# Reading a Nanobody Interface on Cytidine Deaminase

The target is cytidine deaminase from a Bacillota bacterium.

Target sequence: MDREALIEAAKQAREKAYVPYSKFQVGAALLTTNGKVIQGCNVENASYGLTNCAERTALFKAISDGESTFAAMAVIGDTEEPISPCGACRQVMVELCPPDMPVILTNLKGDVTETTVKALLPGAFDKEDLAYDRTDQT

Starting binder, a nanobody, with both chains numbered sequentially: EVQLQASGGGLVQAGGSLRLSCAASRSIASLGRMGWYRQAPGKQRELVASIVSNDFTLYPDSVKGRFAISRDNAENTVYLQMNSLKPEDTAVYYCNTLDSRQRYFWGQGTQVTVSS

In silico complex, binder last:
């Protein structure tokens, strides 16, 4: 199993997207440290603020299923360049994923950008840097 | 906590091979995910291989087909076999693992230098 298997899982997830307004399907696949692959697709809403992206769908599903340690994510869309996650998705990745976790961004043409959570939101607060000091309690 | 010790670096001619080892202070079967990263001077640290508990592996295009990650749970060791080495592979190589809070624990680096 390799990167292409993770991309294929994201591609399969993309086909299930609920996108009546934009017609723009996005898929994501999240690899856990124990080898599970959790898929997500974007789910649109007529009210823009209620639309949920593929990346967040995968992450929220993983957390609610009790998975908390992640090793990689792939994201795919039908774009000229490898897809770029939106700012909200980047912020959720910073909250839930380790900073050096590989994020694989691709398109349907096979173009790939390999990056990390940290690189996607440069200068953002690291979760470890912002964690409350645990020595504040007895 | 886990302690990681990387070794096996050195000087090698272009086209040659090296095998890096990363010994862990506790069972790697329980760690779930092990990875190799490298950092060249003036560049950001980058992933070169990772392996999860069901042997799912991940490689960037720059090393795919040339590098192979493997693990030996009985020896608590993760290996990086590096073949067809190129000068651009010159870097300090680090192994790592994740804790339950998704923080990386890093080994000390081992220098790999590939001469042309």
């Amino acid at each position: 199993m390799d990167r292409e298997a993770l991309i294929e899982a994201a591609k399969q997830a993309r086909e299930k997207a609920y996108v009546p307004y934009s017609k723009f399907q996005v898929g994501a696949a999240l690899l856990t440290t124990n080898g599970k692959v959790i898929q997500g697709c974007n789910v649109e809403n007529a009210s823009y603020g209620l639309t949920n992206c593929a990346e967040r769908t995968a992450l929220f599903k993983a957390i609610s299923d009790g998975e908390s340690t992640f090793a990689a994510m792939a994201v795919i869309g039908d774009t000229e360049e490898p897809i770029s996650p939106c700012g909200a998705c980047r912020q959720v990745m910073v909250e839930l994923c380790p900073p050096d976790m590989p994020v694989i961004l691709t398109n349907l043409k096979g173009d790939v950008t390999e990056t990390t959570v940290k690189a996607l939101l440069p200068g953002a607060f690291d979760k470890e840097d912002l964690a409350y000091d645990r020595t504040d309690q007895t | 906590e886990v302690q990681l010790q990387a070794s096996g670096g050195g000087l090698v001619q272009a086209g040659g091979s090296l095998r890096l080892s990363c010994a862990a202070s506790r069972s790697i079967a329980s760690l779930g995910r092990m990875g190799w990263y490298r950092q060249a001077p003036g560049k950001q640290r980058e992933l070169v291989a990772s392996i999860v508990s069901n042997d799912f592996t991940l490689y960037p295009d720059s090393v795919k087909g040339r590098f192979a990650i493997s693990r030996d749970n009985a020896e608590n060791t993760v290996y990086l076999q590096m073949n067809s080495l190129k000068p651009e592979d010159t870097a300090v190589y680090y192994c790592n693992t994740l804790d339950s809070r998704q923080r990386y624990f890093w080994g000390q680096g081992t220098q790999v230098t590939v001469s042309s």

Structures and outcomes alike are computed, not measured, so every binding effect below is a prediction drawn from modelled structures.

## The edge of CDR2 and the tip of CDR3

Round 1 combines Leu58Ser + Asp99Asn + Arg101Phe. The triple mutant is likely a poorer binder than the starting design, which remains the running best. Leu58, in CDR2, lies against the target's Arg3. The two CDR3 residues do much less: Asp99 grazes the target's Thr69, and Arg101 grazes its Arg134. The model does not place the variant reliably, so its new contacts are unknown. One plausible cost is at position 58, where serine is smaller and more polar than leucine and offers less surface to pack, but the three mutations cannot be separated.

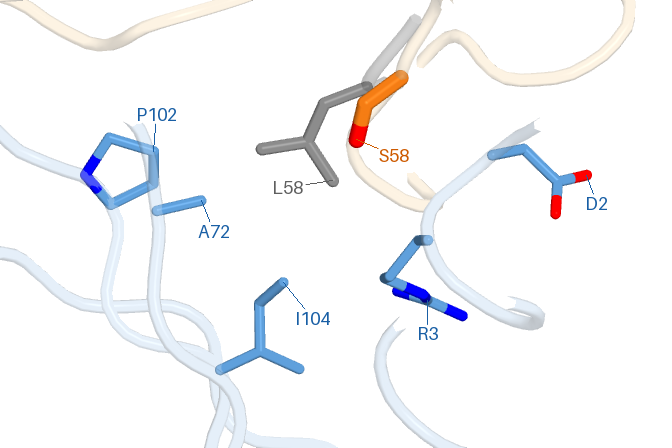
Close-up of the binder's Leu58Ser, old side chain gray and new one orange, laid onto the earlier design's pose, with target residues Asp2, Arg3, Ala72, Pro102 and Ile104 in blue. Each close-up shows one of several predicted models, with close polar atoms joined by dashes; the description keeps to bonds found in a majority of the models.

Round 2 tries Ser53Tyr + Leu58Arg + Gln102Arg. Relative to the running best, this combination is predicted to bind worse, and it is set aside. Before the change, the side chain of Ser53 hydrogen-bonds to the backbone of the target's Asn34. Gln102, in CDR3, reaches the backbone of target residues Ser68, Phe70 and Leu96 and packs against Ser68, Thr69 and Pro98. Where the replacements settle is uncertain. A likely problem is charge: Arg58 would take the place of a leucine that rests on the target's own Arg3, and like charges repel.

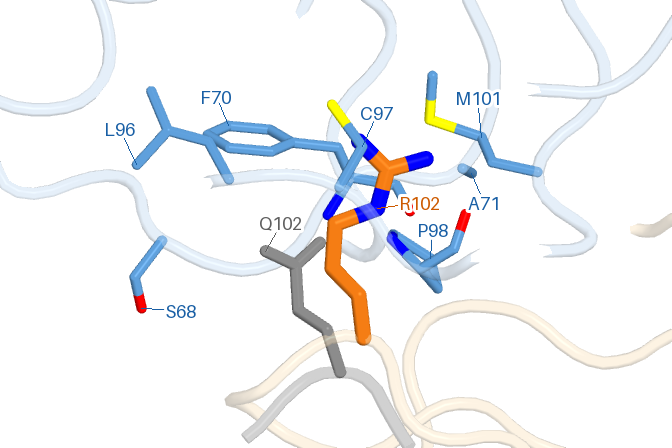
Close-up of the binder's Gln102Arg, laid onto the earlier design's pose, with target residues Ser68, Phe70, Ala71, Leu96, Cys97, Pro98 and Met101.

Round 3 returns to CDR3 with Arg101Thr + Gln102Asn. With this pair, the binder is predicted to bind the target much more avidly, and the double mutant becomes the running best. Thr101 makes no lasting contact, so the brush with the target's Arg134 is gone. Asn102 still packs on the target's Thr69 and Pro98 and still hydrogen-bonds to the backbone of Phe70 and Leu96, though it gives up Ser68. Nearby, the binder's Leu98 now also packs on the target's Thr33. Asparagine probably works here because it keeps glutamine's polar amide on a shorter side chain. The contacts alone do not account for so large a predicted gain.

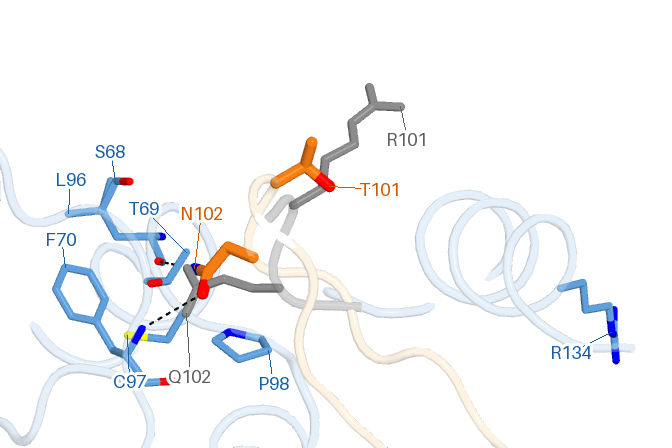
Close-up of the binder's Arg101Thr and Gln102Asn, with target residues Ser68, Thr69, Phe70, Leu96, Cys97, Pro98 and Arg134.

## The base of CDR3 and the outer face of CDR2

Round 4 makes Asp55Pro + Arg103Lys + Phe105Tyr. Here is what the trio is predicted to do to this binder: it lowers affinity, and by a wide margin. The running best is unchanged. Little at the interface prepares the reader for this. Asp55, in CDR2, only skims the target's Met1, while Arg103 and Phe105 have no lasting contact with the target at all. The new side chains cannot be positioned with confidence, and the contacts leave the loss unexplained.

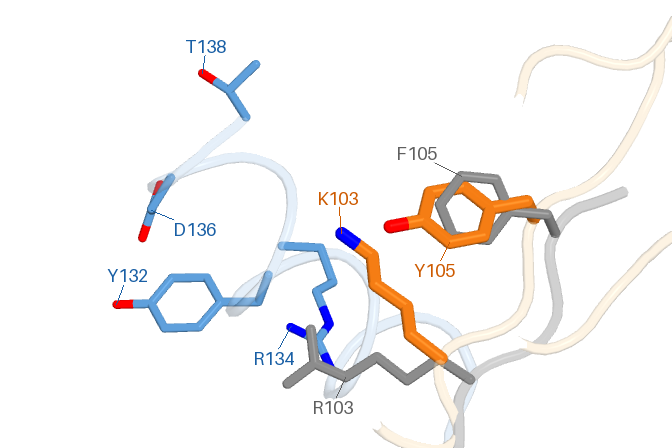
Close-up of the binder's Arg103Lys and Phe105Tyr, with target residues Tyr132, Arg134, Asp136 and Thr138.

Round 5 changes Ser53Gly + Ser100Ala + Tyr104Asp. Applied to this binder, the set is predicted to be strongly detrimental to binding the target, so it is not carried forward. Tyr104, in CDR3, packs on the target's Pro98 and Asp100 and hydrogen-bonds to the backbone of Met101. Ser53 still holds the backbone of Asn34, and Ser100 merely touches Thr69. The mutant's pose is unclear, but aspartate has no aromatic ring to offer Pro98, and it would bring a negative charge toward the target's Asp100. That may explain part of the loss.

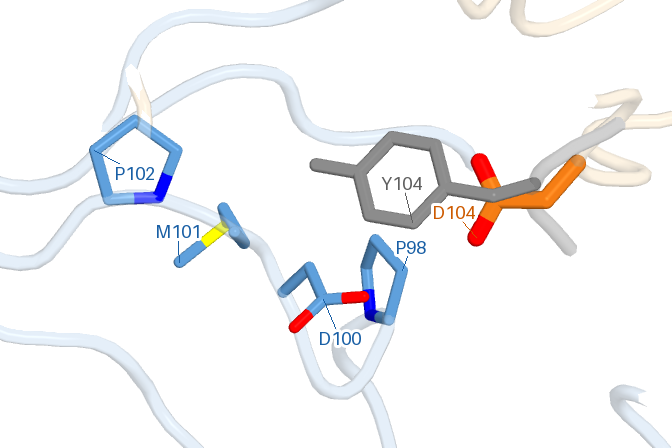
Close-up of the binder's Tyr104Asp, laid onto the earlier design's pose, with target residues Pro98, Asp100, Met101 and Pro102.

Round 6 pairs Leu58Ile + Ser100Pro. Consider the two together: they are predicted to worsen binding, and the running best stands. Ile58 loses leucine's packing on the target's Arg3 and has only light contact with Leu31, Ala72 and Ile104. Pro100 lightly touches Ser68 and Thr69, much as the serine touched Thr69. The weaker packing at position 58 is the likelier cause, although the pair was not split.

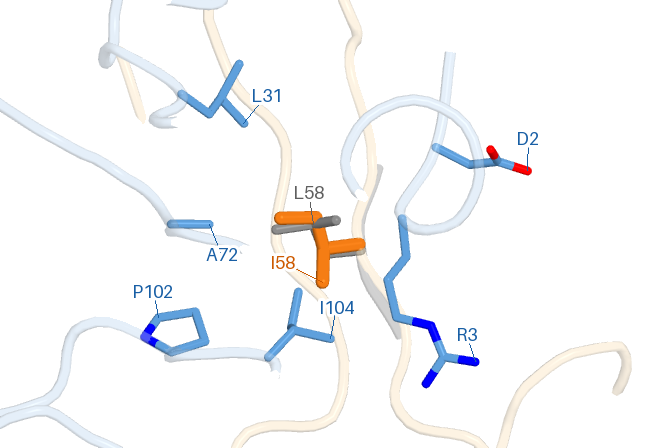
Close-up of the binder's Leu58Ile, with target residues Asp2, Arg3, Leu31, Ala72, Pro102 and Ile104.

Round 7 tests Tyr104Thr + Phe105Tyr. The double mutant is predicted to be a far poorer binder than the running best, which is kept. Position 105 has no lasting contact to lose, whereas Tyr104 has its packing on the target's Pro98 and Asp100 and its hydrogen bond to the backbone of Met101. The model gives no dependable picture of the replacements. Threonine is polar but small and lacks a ring, so it probably cannot cover the same surface.

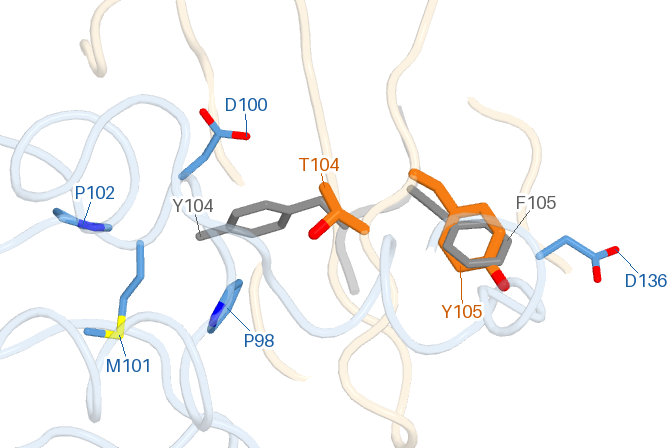
Close-up of the binder's Tyr104Thr and Phe105Tyr, with target residues Pro98, Asp100, Met101, Pro102 and Asp136.

Round 8 moves to CDR2 with Thr57Phe + Tyr59Ile. Relative to the running best, this pair is expected to bind less well, and it is dropped. Phe57 keeps the backbone-to-backbone hydrogen bond with the target's Met1 and adds packing on Asp2. Ile59 loses the slight contacts that Tyr59 had with Arg3 and Glu114, and over in CDR3, Asn102 loses its hydrogen bond to the backbone of Phe70. A nonpolar ring against the charged Asp2 is probably a poor match, so the added packing may earn little.

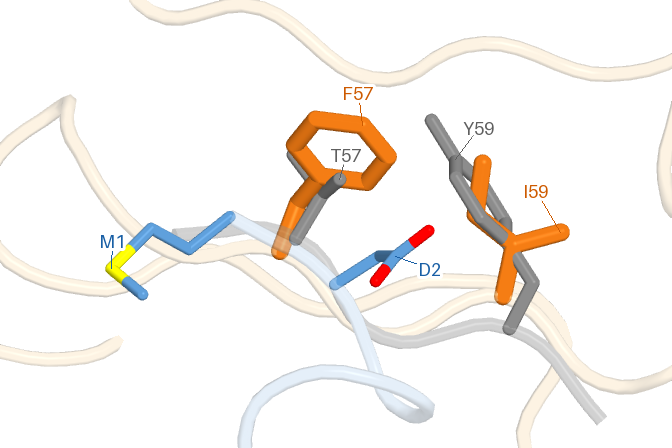
Close-up of the binder's Thr57Phe and Tyr59Ile, with target residues Met1 and Asp2.

## CDR1 and CDR2 along the target's Leu31–Gly35 stretch

Round 9 brings in Arg33Tyr + Asp55Gly + Ser100Pro. With these three, the binder is predicted to bind the target far more avidly, and the triple mutant is the new running best. In CDR1, Arg33 packed on the target's Thr33; Tyr33 packs on both Thr33 and Ala71. Gly55 gives up a faint contact with Met1, and Pro100 again only skims Ser68 and Thr69. Ser53 gains a backbone-to-backbone hydrogen bond with the target's Thr33. An uncharged aromatic ring probably suits this small, neutral patch better than arginine does, but the gain belongs to the three mutations jointly.

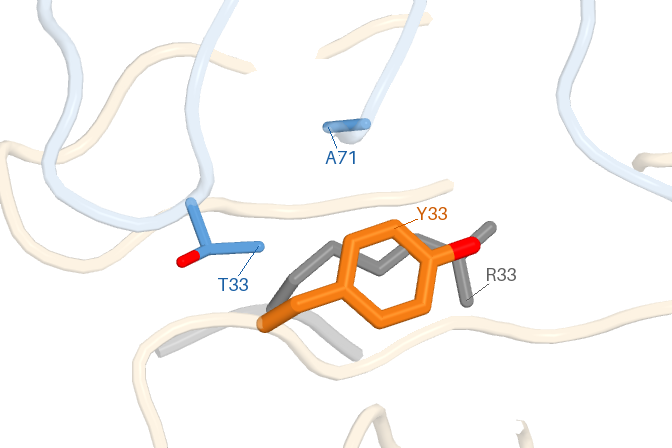
Close-up of the binder's Arg33Tyr, with target residues Thr33 and Ala71.

Round 10 alters two neighbors, Ser53Gly + Asn54Tyr. Here is the predicted effect on this binder: the pair lowers affinity, and the running best holds its place. Ser53 had been bonded to Thr33 through its backbone and to the backbone of Thr33 and Asn34 through its side chain. Asn54 had packed on Gly35 and hydrogen-bonded to its backbone. Both residues lose these contacts, and a new backbone pairing between Gly55 and the target's Met1 does not make up for them. Glycine has no side chain with which to hydrogen-bond, which likely contributes.

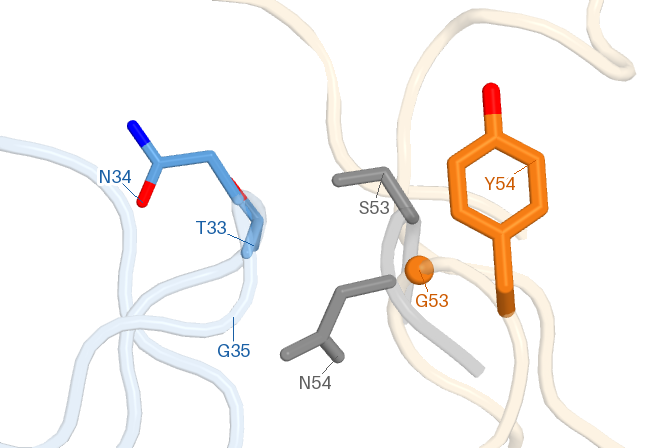
Close-up of the binder's Ser53Gly and Asn54Tyr, with target residues Thr33, Asn34 and Gly35.

Round 11 joins Ser53Phe + Tyr104Leu. Applied to this binder, the combination is predicted to be severely detrimental to binding the target, and it goes no further. Phe53 keeps the backbone pairing with Thr33 and packs on Asn34, but the serine's side-chain hydrogen bonds are gone. Leu104 makes only light contact with Pro99 and Asp100. Leu58 gains packing on Pro102, while Asn102 loses the backbone of Phe70. Leucine is nonpolar, but it has neither tyrosine's ring nor its hydroxyl, a likely part of the loss.

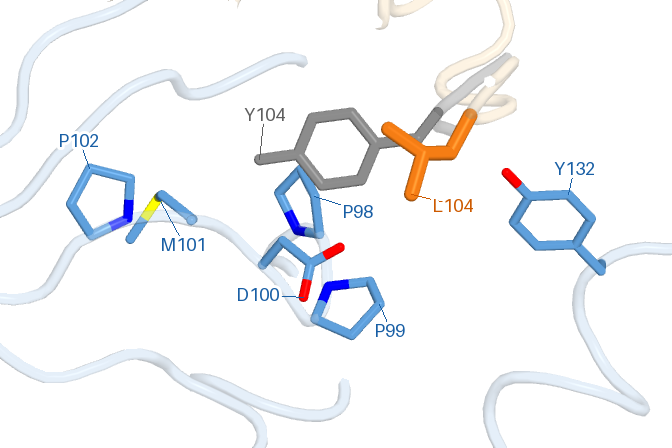
Close-up of the binder's Tyr104Leu, with target residues Pro98, Pro99, Asp100, Met101, Pro102 and Tyr132.

Round 12 substitutes Val52His + Ser53Gln. Consider this pair, which is predicted to worsen binding markedly; the running best is retained. Val52 packs on the target's Leu31 and Thr33, beside the hydrogen-bonded Ser53. No trustworthy placement emerges for the new side chains. Histidine is larger and more polar than valine, so it is probably a worse neighbor for Leu31.

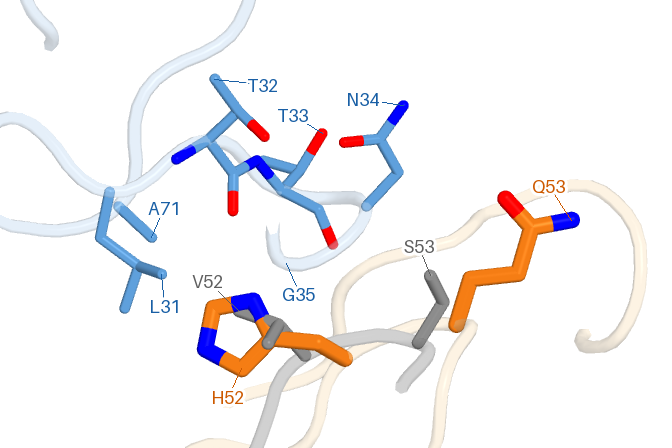
Close-up of the binder's Val52His and Ser53Gln, with target residues Leu31, Thr32, Thr33, Asn34, Gly35 and Ala71.

Round 13 applies Tyr33Thr + Val52Leu. The result is predicted to be a much poorer binder than the running best, which survives again. Tyr33 had covered the target's Thr33 and Ala71, and Val52 had packed on Leu31 and Thr33. The mutant's contacts cannot be read with confidence. Threonine is much smaller than tyrosine and has no ring, so lost coverage is a reasonable inference, though Val52Leu may share the blame.

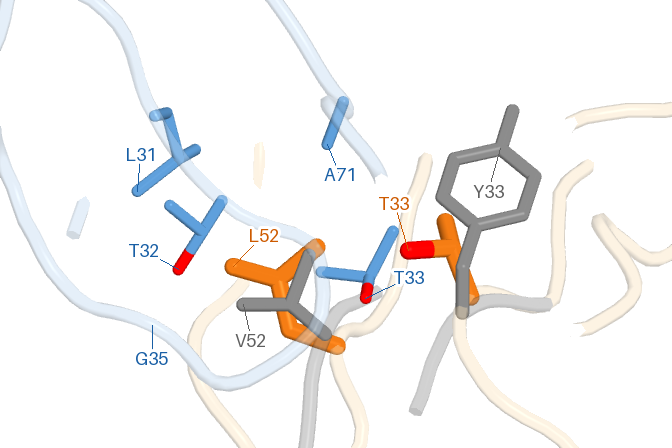
Close-up of the binder's Tyr33Thr and Val52Leu, with target residues Leu31, Thr32, Thr33, Gly35 and Ala71.

Round 14 introduces Gly32Tyr + Phe56His. Relative to the running best, the pair is predicted to bind far worse, and it is discarded. Tyr32 packs on the target's Thr33 and Asn34, where glycine barely reached Thr33. His56 keeps Phe56's packing on Met1 but loses Leu31. Ser53 and Asn54 also lose their hydrogen bonds to the backbone of Asn34 and Gly35. Lys64 gains a salt bridge with Asp2, while Asp61 comes near the like-charged Glu4. The more polar histidine is probably less at home against Leu31.

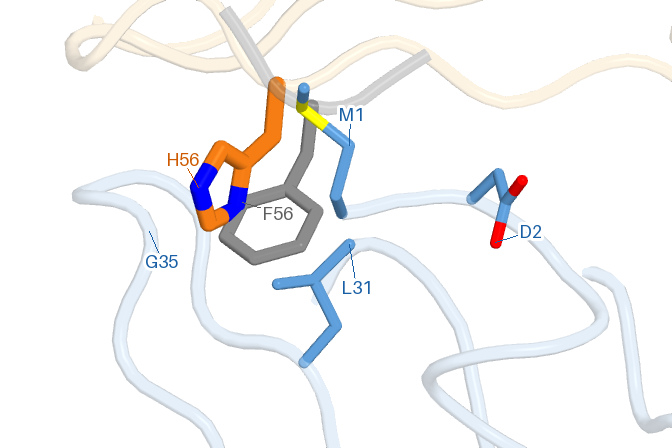
Close-up of the binder's Phe56His, with target residues Met1, Asp2, Leu31 and Gly35.

## The outer strand of CDR2

Round 15 combines Leu58Ile + Tyr59Leu. With this pair, the binder is predicted to bind the target more avidly, a plain gain, and the double mutant becomes the running best. Ile58 now packs on the target's Arg3, Leu31 and Ala72, where Leu58 packed on Arg3 alone. Leu59 trades a faint touch on Glu114 for one on Arg3. Phe56 adds packing on Ala5, and Thr57 adds a backbone pairing with Arg3. Broader nonpolar packing is the probable reason. The same isoleucine packed poorly in round 6, so its value seems to depend on its surroundings.

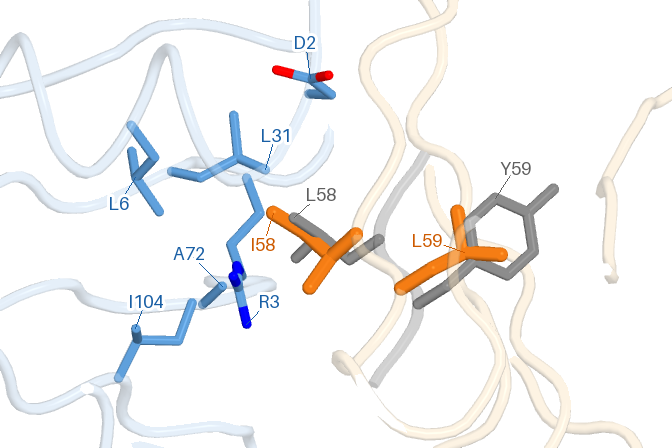
Close-up of the binder's Leu58Ile and Tyr59Leu, with target residues Asp2, Arg3, Leu6, Leu31, Ala72 and Ile104.

The overall best is this last design, predicted to bind far better than the start. It carries Arg33Tyr + Asp55Gly + Leu58Ile + Tyr59Leu + Ser100Pro + Arg101Thr + Gln102Asn.

Final binder sequence: EVQLQASGGGLVQAGGSLRLSCAASRSIASLGYMGWYRQAPGKQRELVASIVSNGFTILPDSVKGRFAISRDNAENTVYLQMNSLKPEDTAVYYCNTLDPTNRYFWGQGTQVTVSS

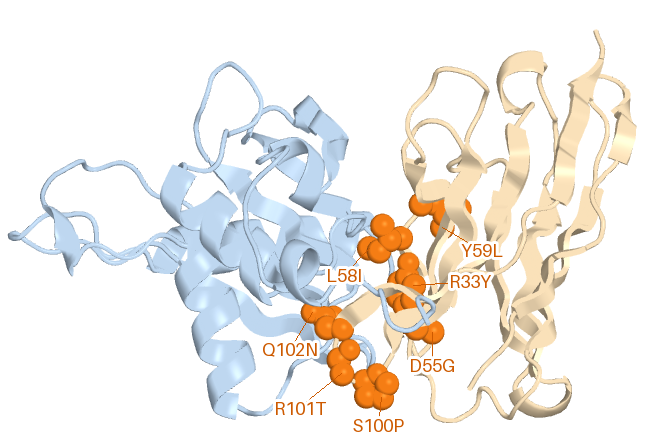
The whole final complex, with the target in pale blue, the binder in pale orange, and the side chains that differ from the start shown as orange spheres.

## What this target wants from a binder

The predictions favor a mostly nonpolar CDR2 and CDR1 surface, held in place by small polar side chains. Position 33 favors tyrosine, over the target's Thr33 and Ala71. Position 52 favors compact valine: histidine and leucine both appear in pairs with large predicted losses. Position 56 favors phenylalanine, which in the final model packs broadly from Met1 to Val37. Position 58 favors a nonpolar residue. Serine and arginine appear only in rounds with predicted losses, and isoleucine has one predicted loss and one predicted gain.

Between these, Ser53 and Asn54 reach the target's backbone from Thr33 to Gly35. Every replacement tried at either position came with a predicted loss, though always alongside other mutations. In CDR3, position 102 favors a short amide that reaches backbone near Phe70 and Leu96, and position 104 favors tyrosine, with its ring and its hydrogen bond to the backbone of Met101. Aspartate, threonine and leucine at 104 all came with large predicted losses.

Charge needs matching. In the final model, Arg45 pairs with the target's Asp100, Asp61 with Arg3, and Lys64 with Glu4; none of these was tested by mutation. The predictions advise against adding positive charge beside Arg3, negative charge beside Asp100, or bulk at position 53. Because the mutations came in groups, these remain leanings, not proven rules.